Side-chain swaps in a nanobody against a DUF433 protein

The surface covered by this nanobody was a patch of helices and adjoining loops on a DUF433 domain-containing protein from Haliscomenobacter sp., where aromatic and aliphatic side chains lay among polar and charged ones.

Target sequence: MLFIALSNNFMDLNKTAMTALQKVEALLSEFTPGERAMLIQKVADGDAQAFLGIEKTLGVCGGSACIIPTRIPVWSLVASKKLGFNDAELLENYPTLRQQDLDNAWNYYLIYQKEIESKMLQNNEA

Starting nanobody sequence: QVQLVESGGGLVQAEGSLRLSCLVSGDIDNVFAQGWYRQAPGKQREFVARIYGKTRTEYADSVRGRFTISKDNSKKTLYLQMGSLQPEDTAVYYCRLDLDEPYWGQGTQVTVSS

Folding the sequences together gives this model.
Amino acid sequence: MLFIALSNNFMDLNKTAMTALQKVEALLSEFTPGERAMLIQKVADGDAQAFLGIEKTLGVCGGSACIIPTRIPVWSLVASKKLGFNDAELLENYPTLRQQDLDNAWNYYLIYQKEIESKMLQNNEA
Amino acid sequence: QVQLVESGGGLVQAEGSLRLSCLVSGDIDNVFAQGWYRQAPGKQREFVARIYGKTRTEYADSVRGRFTISKDNSKKTLYLQMGSLQPEDTAVYYCRLDLDEPYWGQGTQVTVSS
């Protein structure tokens, strides 16, 4: 439920093409409570793939979620987005990144918003 | 490891100008922001200016229009051009680099006399 709800908000911001996520959303009202519990468990078991390329490693980025193999924290990319940088500007500023790295960062933020916003706040405190 | 060394501070008359430099040593490929802060005697350290990415800048209201932040990535150097200096600009000026975490220089003294 949580991942699907966050992904639905993300899809509203980009495009309306029919995706696998939109097909699942259309079927959610037909699920029994037991089927929803099983779906949540299956999604939770599979979430590691949704964050391929992002790791939290002690001694790297202060333990913050970073795009591997770089040392670019997800919080810094999100902070830049909030300052008004678009994806093209970010790729220009960070030549080691690819668009998929940004997409992974945005998906991570959708799920772990409080973690990332806490890191942004810590950086602003001088 | 990253080290920051400020230079260019000194004594200057009111309405004068100075240019501060901050030489960065180490790996800086992934810089989020670079900036200048200052601390006057008996006061808390305060924000002066910051640059994000290639060209996006931000200034404290007290210095807007008088100070200009810039950088030269090929020289790994951050600059602060300070013009129309006033006695209240007297402070130790610190370079800050935001990578995966913040890094600070040791500071350079700027003294503006009447």
């Amino acid at each position: 439920m949580l991942f699907i709800a966050l992904s639905n908000n993300f899809m509203d911001l980009n495009k309306t093409a029919m995706t696998a996520l939109q097909k699942v959303e259309a079927l959610l009202s037909e699920f029994t409570p037991g089927e929803r519990a099983m779906l949540i468990q299956k999604v939770a078991d599979g979430d590691a793939q949704a964050f391929l390329g992002i790791e939290k490693t002690l001694g790297v980025c202060g333990g913050s979620a970073c795009i591997i193999p770089t040392r670019i924290p997800v919080w810094s990319l999100v902070a830049s987005k909030k300052l008004g940088f678009n994806d093209a500007e970010l790729l220009e500023n960070y030549p080691t990144l690819r668009q998929q790295d940004l997409d992974n960062a945005w998906n991570y933020y959708l799920i772990y918003q409080k973690e990332i916003e806490s890191k942004m706040l810590q950086n602003n405190e001088a | 490891q990253v080290q920051l060394v400020e230079s260019g501070g000194g004594l200057v008359q009111a309405e004068g100008s100075l240019r501060l430099s901050c030489l960065v040593s180490g790996d800086i490929d992934n810089v989020f922001a670079q900036g200048w802060y200052r601390q006057a005697p008996g006061k808390q350290r305060e924000f002066v200016a910051r640059i994000y990415g290639k060209t996006r800048t931000e200034y404290a209201d007290s210095v807007r229009g008088r100070f200009t932040i810039s950088k030269d990535n090929s020289k790994k150097t951050l600059y602060l051009q300070m013009g129309s200096l006033q006695p209240e600009d007297t402070a130790v000026y610190y370079c800050r680099l935001d990578l995966d975490e913040p890094y600070w220089g040791q500071g350079t003294q700027v003294t503006v006399s009447s």

Residues are numbered sequentially along each chain, not by an antibody scheme. All structures and binding effects here were computed, and only experiments could confirm them.

At the start, the binder's CDR1 lay against the target's Ile72, Trp75, Ser76 and Ala79. CDR2 covered Leu83, Phe85 and Glu92, while CDR3 reached Cys61, Arg71 and Asn123. Each variant was compared with the parent sequence, meaning the best design up to that point. Swapped residues always belong to the binder, and the partners they touch to the target.

According to the prediction, swapping Asn30 to Phe and Phe32 to Trp in CDR1 made the binder far worse at holding the target. Asn30 had rested on Ile72, and Phe32 on Trp75, Ser76 and Ala79, but the variant could not be placed reliably. Two larger side chains may have crowded this surface, though their effects could not be separated.

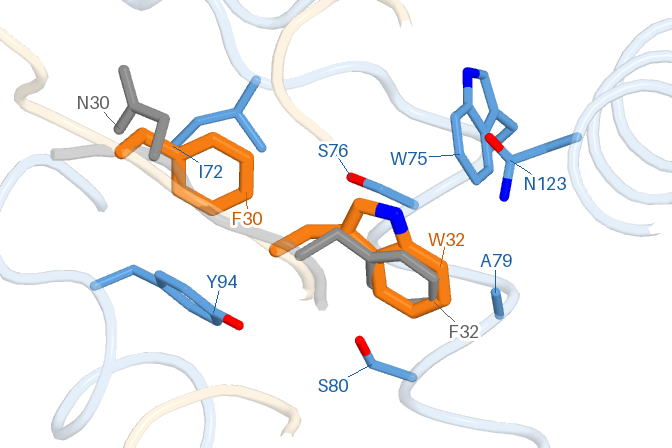
Asn30 to Phe and Phe32 to Trp near target Ile72, Trp75 and Ser76, with old side chains gray, new ones orange and target residues blue. In every panel, a dashed line is a polar contact in that particular model; a bond that most other predictions lack is treated as absent in the text.

The Arg96 to Tyr change in CDR3 was predicted to hurt binding badly. Arginine had hydrogen bonded to the backbone of Asn123, and with tyrosine no dependable complex emerged. A rigid ring probably could not match the reach of that long, flexible hydrogen bond donor.

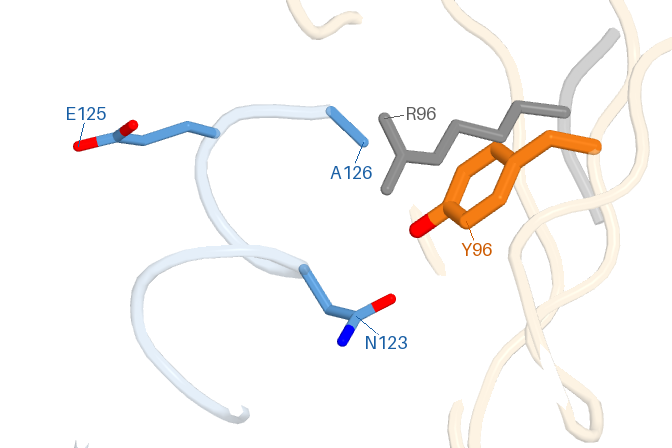
Arg96 to Tyr beside target Asn123, Glu125 and Ala126.

Our model suggested that Asp98 to Ser with Leu99 to Ile, both in CDR3, hindered recognition of the target. Asp98 had only grazed Asn123, and Leu99 had brushed Pro73 and Trp75. Such faint contacts did not explain the loss, and the variant's placement was uncertain.

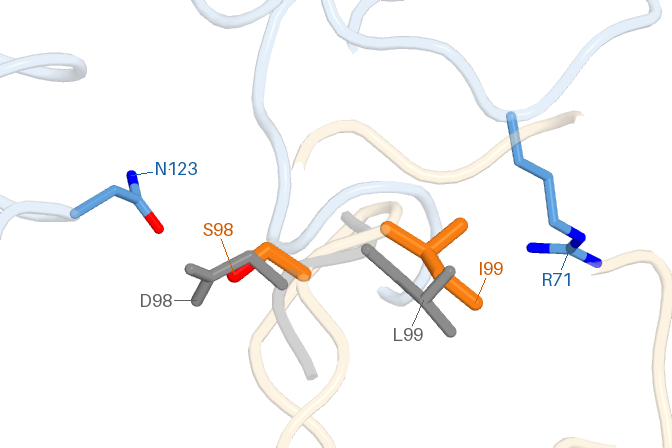
Asp98 to Ser and Leu99 to Ile near target Arg71 and Asn123.

Lys54 to Pro in CDR2 left the modelled hold on the target much looser. Lysine had lain against Glu92 and formed a salt bridge with it, whereas the variant found no convincing position. Proline removes the charge and restricts the backbone, and either could have mattered.

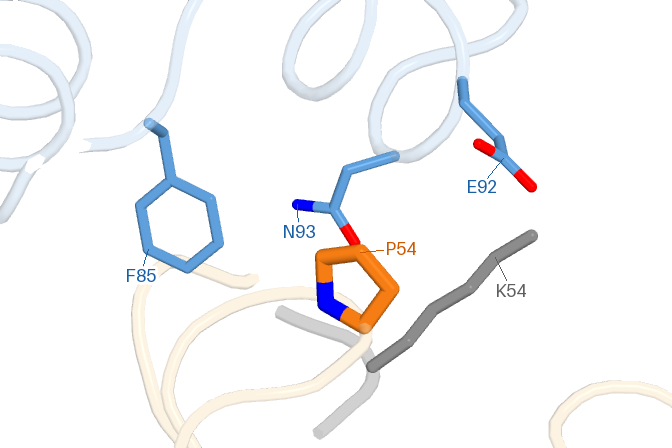
Lys54 to Pro near target Phe85, Glu92 and Asn93.

By the prediction, Asp29 to Ala in CDR1 made the binder worse at holding the target. Asp29 had no consistent partner, so lost contacts could not account for this variant's doubtful placement. Like those before it, it was set aside, and the starting design remained the parent sequence.

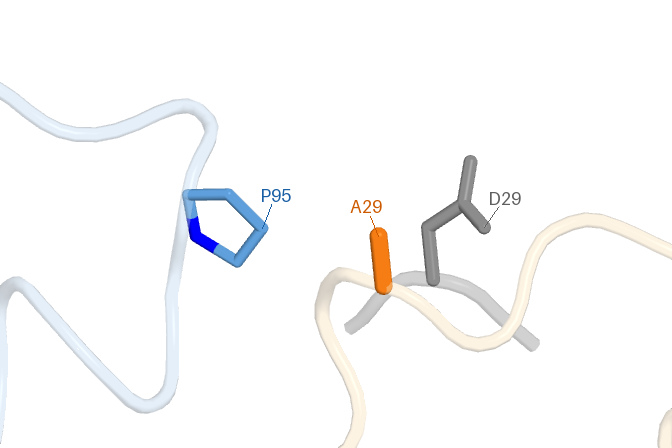
Asp29 to Ala near target Pro95.

The Gly53 to Tyr change in CDR2 was predicted to help binding greatly. Glycine, which has no side chain, had hardly reached Asn93. Tyrosine nestled against Ser80, Phe85, Leu90, Asn93 and Tyr94 and hydrogen bonded to Ser80 and Tyr94. It seemed to fill a vacant hollow, its ring suiting the oily residues and its polar atoms the polar ones. Elsewhere, Asn30 gained contact with Tyr94, while Phe32 left Ala79 and Lys54 lost its contacts with Glu92. This variant became the parent sequence.

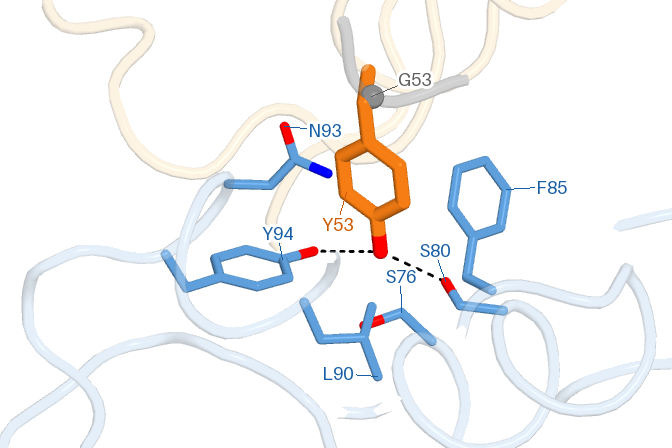
Gly53 to Tyr among target Ser80, Phe85, Leu90, Asn93 and Tyr94.

Our model suggested that Asn30 to Pro together with Asp98 to Arg strongly hindered recognition. Proline kept the contact with Tyr94 but lost Ile72. Asp98 had by now been hydrogen bonding to Asn123, and arginine bonded to that residue's backbone. Phe32 picked up Ala79 and Ser80, but Asp100 stopped packing against Arg71, and Glu101 left Cys61 and Gly62. This variant alone could not show which swap was responsible.

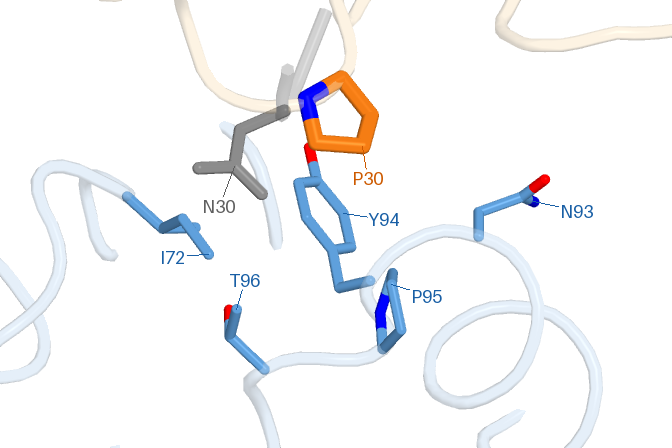
Asn30 to Pro near target Ile72, Tyr94 and Thr96.

Asn30 to Leu, on its own, left the computed hold far looser than that of the parent sequence. Leucine lost Ile72 and only skimmed Tyr94, and the same shifts appeared at Phe32, Asp100 and Glu101. The repetition suggested that changing position 30 was enough to disturb how the binder sat. Since Phe, Pro and Leu are all nonpolar, the compact, polar asparagine may have suited this spot better.

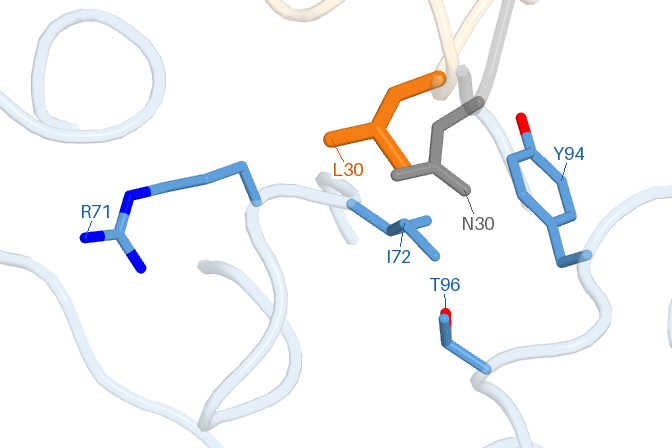
Asn30 to Leu near target Arg71, Ile72 and Tyr94.

According to the prediction, Glu101 to Tyr in CDR3 made the binder worse at holding the target. Glutamate had lain along Cys61 and Gly62, while tyrosine just brushed Gly62. This target loop apparently offered no hollow for a ring, so the parent sequence stayed unchanged.

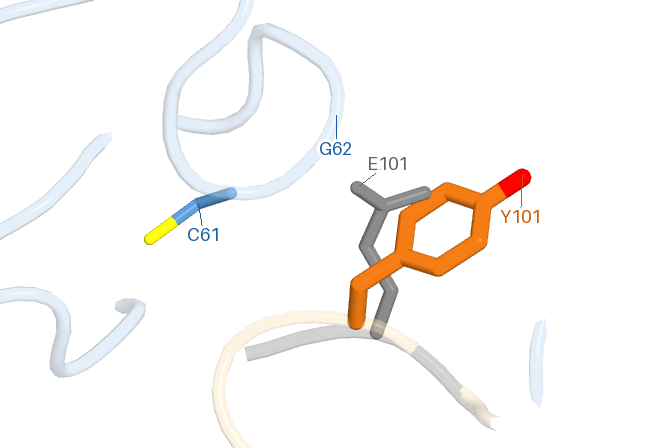
Glu101 to Tyr beside target Cys61 and Gly62.

The combined change of Phe32 to Gln and Tyr53 to Met was predicted to hurt binding severely. Phe32 had been covering Trp75, Ser76 and Leu83, Tyr53 had filled the hollow between Ser80 and Tyr94, and the variant had no trustworthy placement. Losing two rings and the tyrosine hydroxyl was a plausible cause, though neither swap was tested alone.

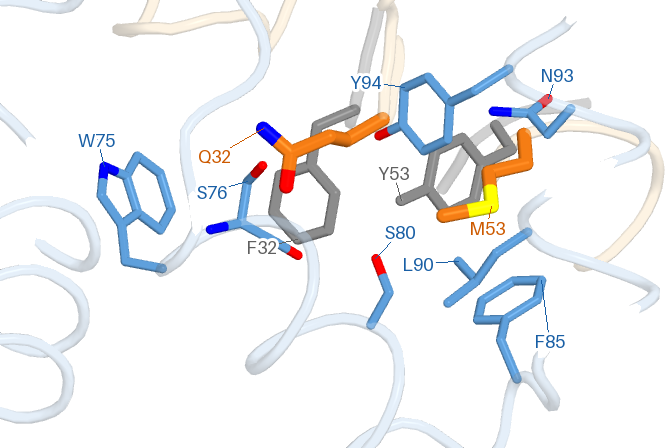
Phe32 to Gln and Tyr53 to Met near target Trp75, Ser80, Phe85 and Tyr94.

Our model suggested that Tyr52 to His in CDR2 with Asp100 to Leu in CDR3 greatly hindered recognition. Tyr52 had leaned on Leu83 and Phe85, while Asp100 had touched Cys61 and formed a salt bridge with Arg71. No reliable complex was obtained. Histidine offers less nonpolar surface and leucine cannot pair with a charge, so either might have contributed.

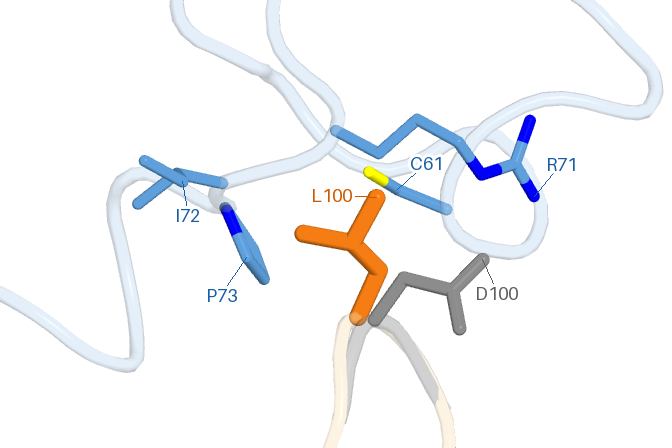
Asp100 to Leu near target Cys61 and Arg71, with the variant overlaid on the earlier design's pose.

Val31 to Trp in CDR1 with Tyr52 to Trp left the predicted hold much looser. Val31 had scarcely met Tyr94, and Tyr52 had covered Leu83 and Phe85. The variant could not be positioned with confidence, perhaps because two bulky rings did not fit around Tyr53. The parent sequence still carried only Gly53 to Tyr.

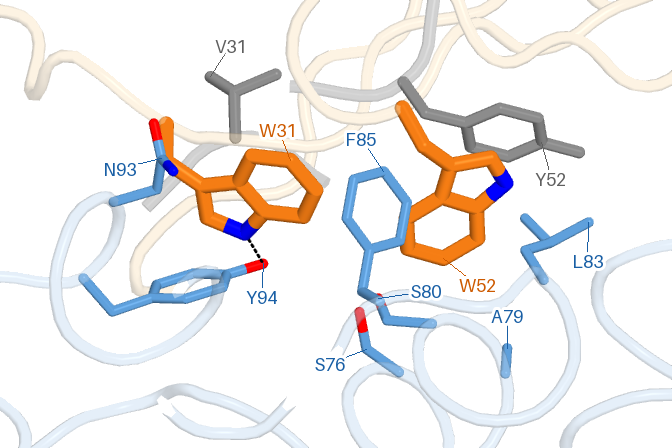
Val31 to Trp and Tyr52 to Trp near target Leu83, Phe85 and Tyr94.

By the prediction, Asp98 to Val with Leu99 to Lys made the binder better at holding the target. Valine traded the hydrogen bond to Asn123 for packing against Trp75, while lysine, like leucine, only grazed Pro73. Glu101 lost its contacts with Cys61 and Gly62. A small nonpolar group on the tryptophan ring, which neither Ser nor Arg had supplied, could explain the gain, but the lysine may also have helped. Both swaps entered the parent sequence.

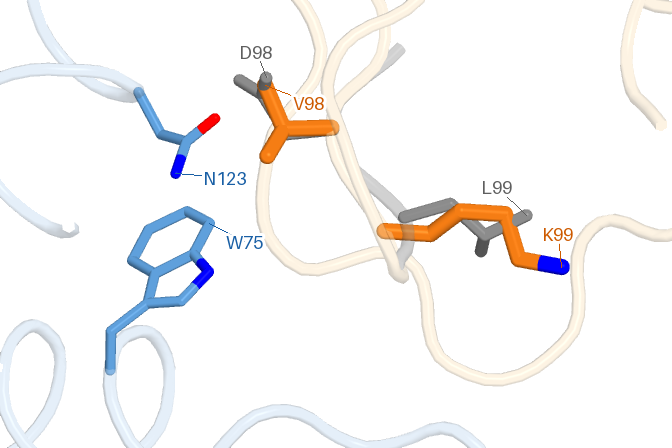
Asp98 to Val and Leu99 to Lys near target Trp75 and Asn123.

The change of Asp100 to Val with Pro102 to Gln, both in CDR3, was predicted to hurt binding. Valine kept Cys61 but lost Arg71. Proline had brushed Asn123, and glutamine made only faint contact with that residue and Gln122. As with the earlier leucine, removing an acid beside Arg71 may have been costly, although freeing the loop from proline could also have mattered.

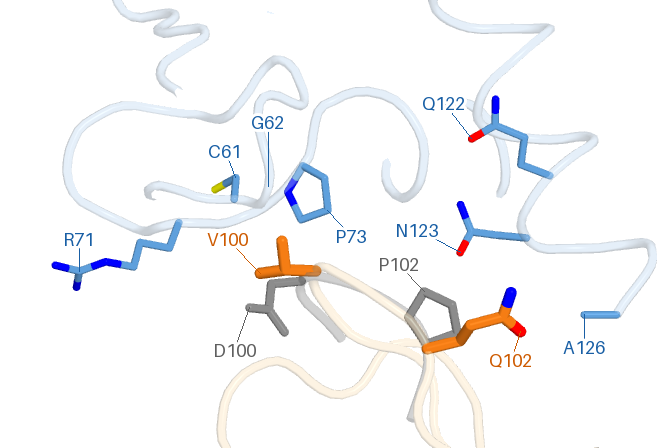
Asp100 to Val and Pro102 to Gln near target Cys61, Arg71, Gln122 and Asn123.

Our model suggested that Tyr52 to Val with Arg96 to Ile sharply hindered recognition. The swaps removed the ring on Leu83 and Phe85 and the side chain bonded to the Asn123 backbone, and no credible placement remained. Arg96 had already proved sensitive alone, so this said little about position 52, and the parent sequence was kept.

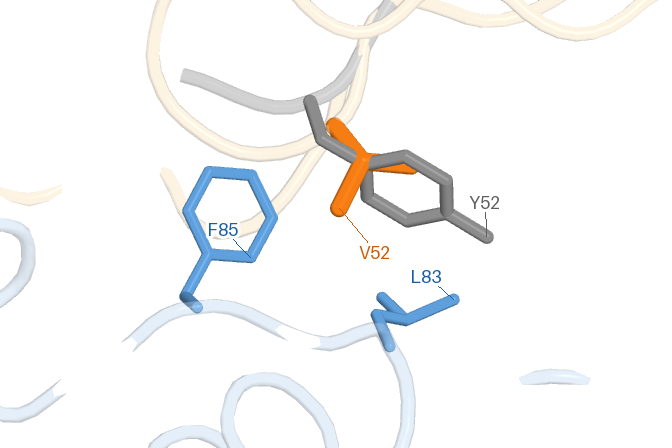
Tyr52 to Val beside target Leu83 and Phe85, with the variant overlaid on the earlier design's pose.

Arg50 to Lys in CDR2 left the modelled hold tighter than that of the parent sequence. Arginine had hardly touched Asn124, whereas lysine formed a salt bridge with Glu125. Both are positive, so the gain probably came from geometry, with the smaller amine settling more easily against the acid. The swap was kept.

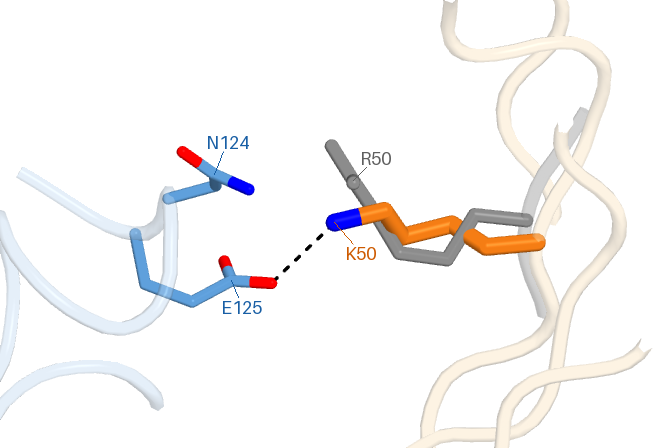
Arg50 to Lys near target Asn124 and Glu125.

That variant was the best overall, combining Arg50 to Lys, Gly53 to Tyr, Asp98 to Val and Leu99 to Lys. It was predicted to bind far better than the starting design, and its interface was modelled with confidence. In it, Phe32 and Tyr52 also touched Glu125, with Tyr52 adding a hydrogen bond. Lys54 again paired with Glu92, and Glu101 lay back on Cys61 and Gly62.

Final nanobody sequence: QVQLVESGGGLVQAEGSLRLSCLVSGDIDNVFAQGWYRQAPGKQREFVAKIYYKTRTEYADSVRGRFTISKDNSKKTLYLQMGSLQPEDTAVYYCRLVKDEPYWGQGTQVTVSS

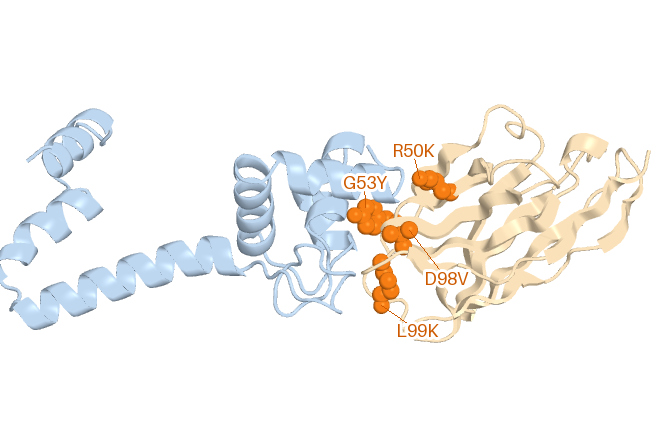
The whole final complex, with the target pale blue, the binder pale orange and side chains that differ from the start as orange spheres.

For this target, the predictions favored above all a tyrosine at binder position 53, packed among Phe85, Leu90 and Asn93 and hydrogen bonded to Ser80 and Tyr94. Around it they favored keeping Asn30 against Ile72 and Tyr94, Phe32 on Trp75 and Tyr52 on Leu83 and Phe85, along with a small nonpolar Val98 on Trp75, accompanied by Lys99. The evidence for positions 32, 52, 98, 99 and 100 came only from paired swaps.

The predictions also favored matched charges, with Lys50 facing Glu125, Lys54 facing Glu92 and Asp100 facing Arg71, and the retention of Asp29, Arg96 and Glu101. Arg56 bonded to the Leu83 backbone but was never varied. They disfavored nonpolar residues at 30 and 100, proline at 54, and large rings added to CDR1 or at 96 and 101. Added bulk was rewarded most where the target appeared to have room waiting for it.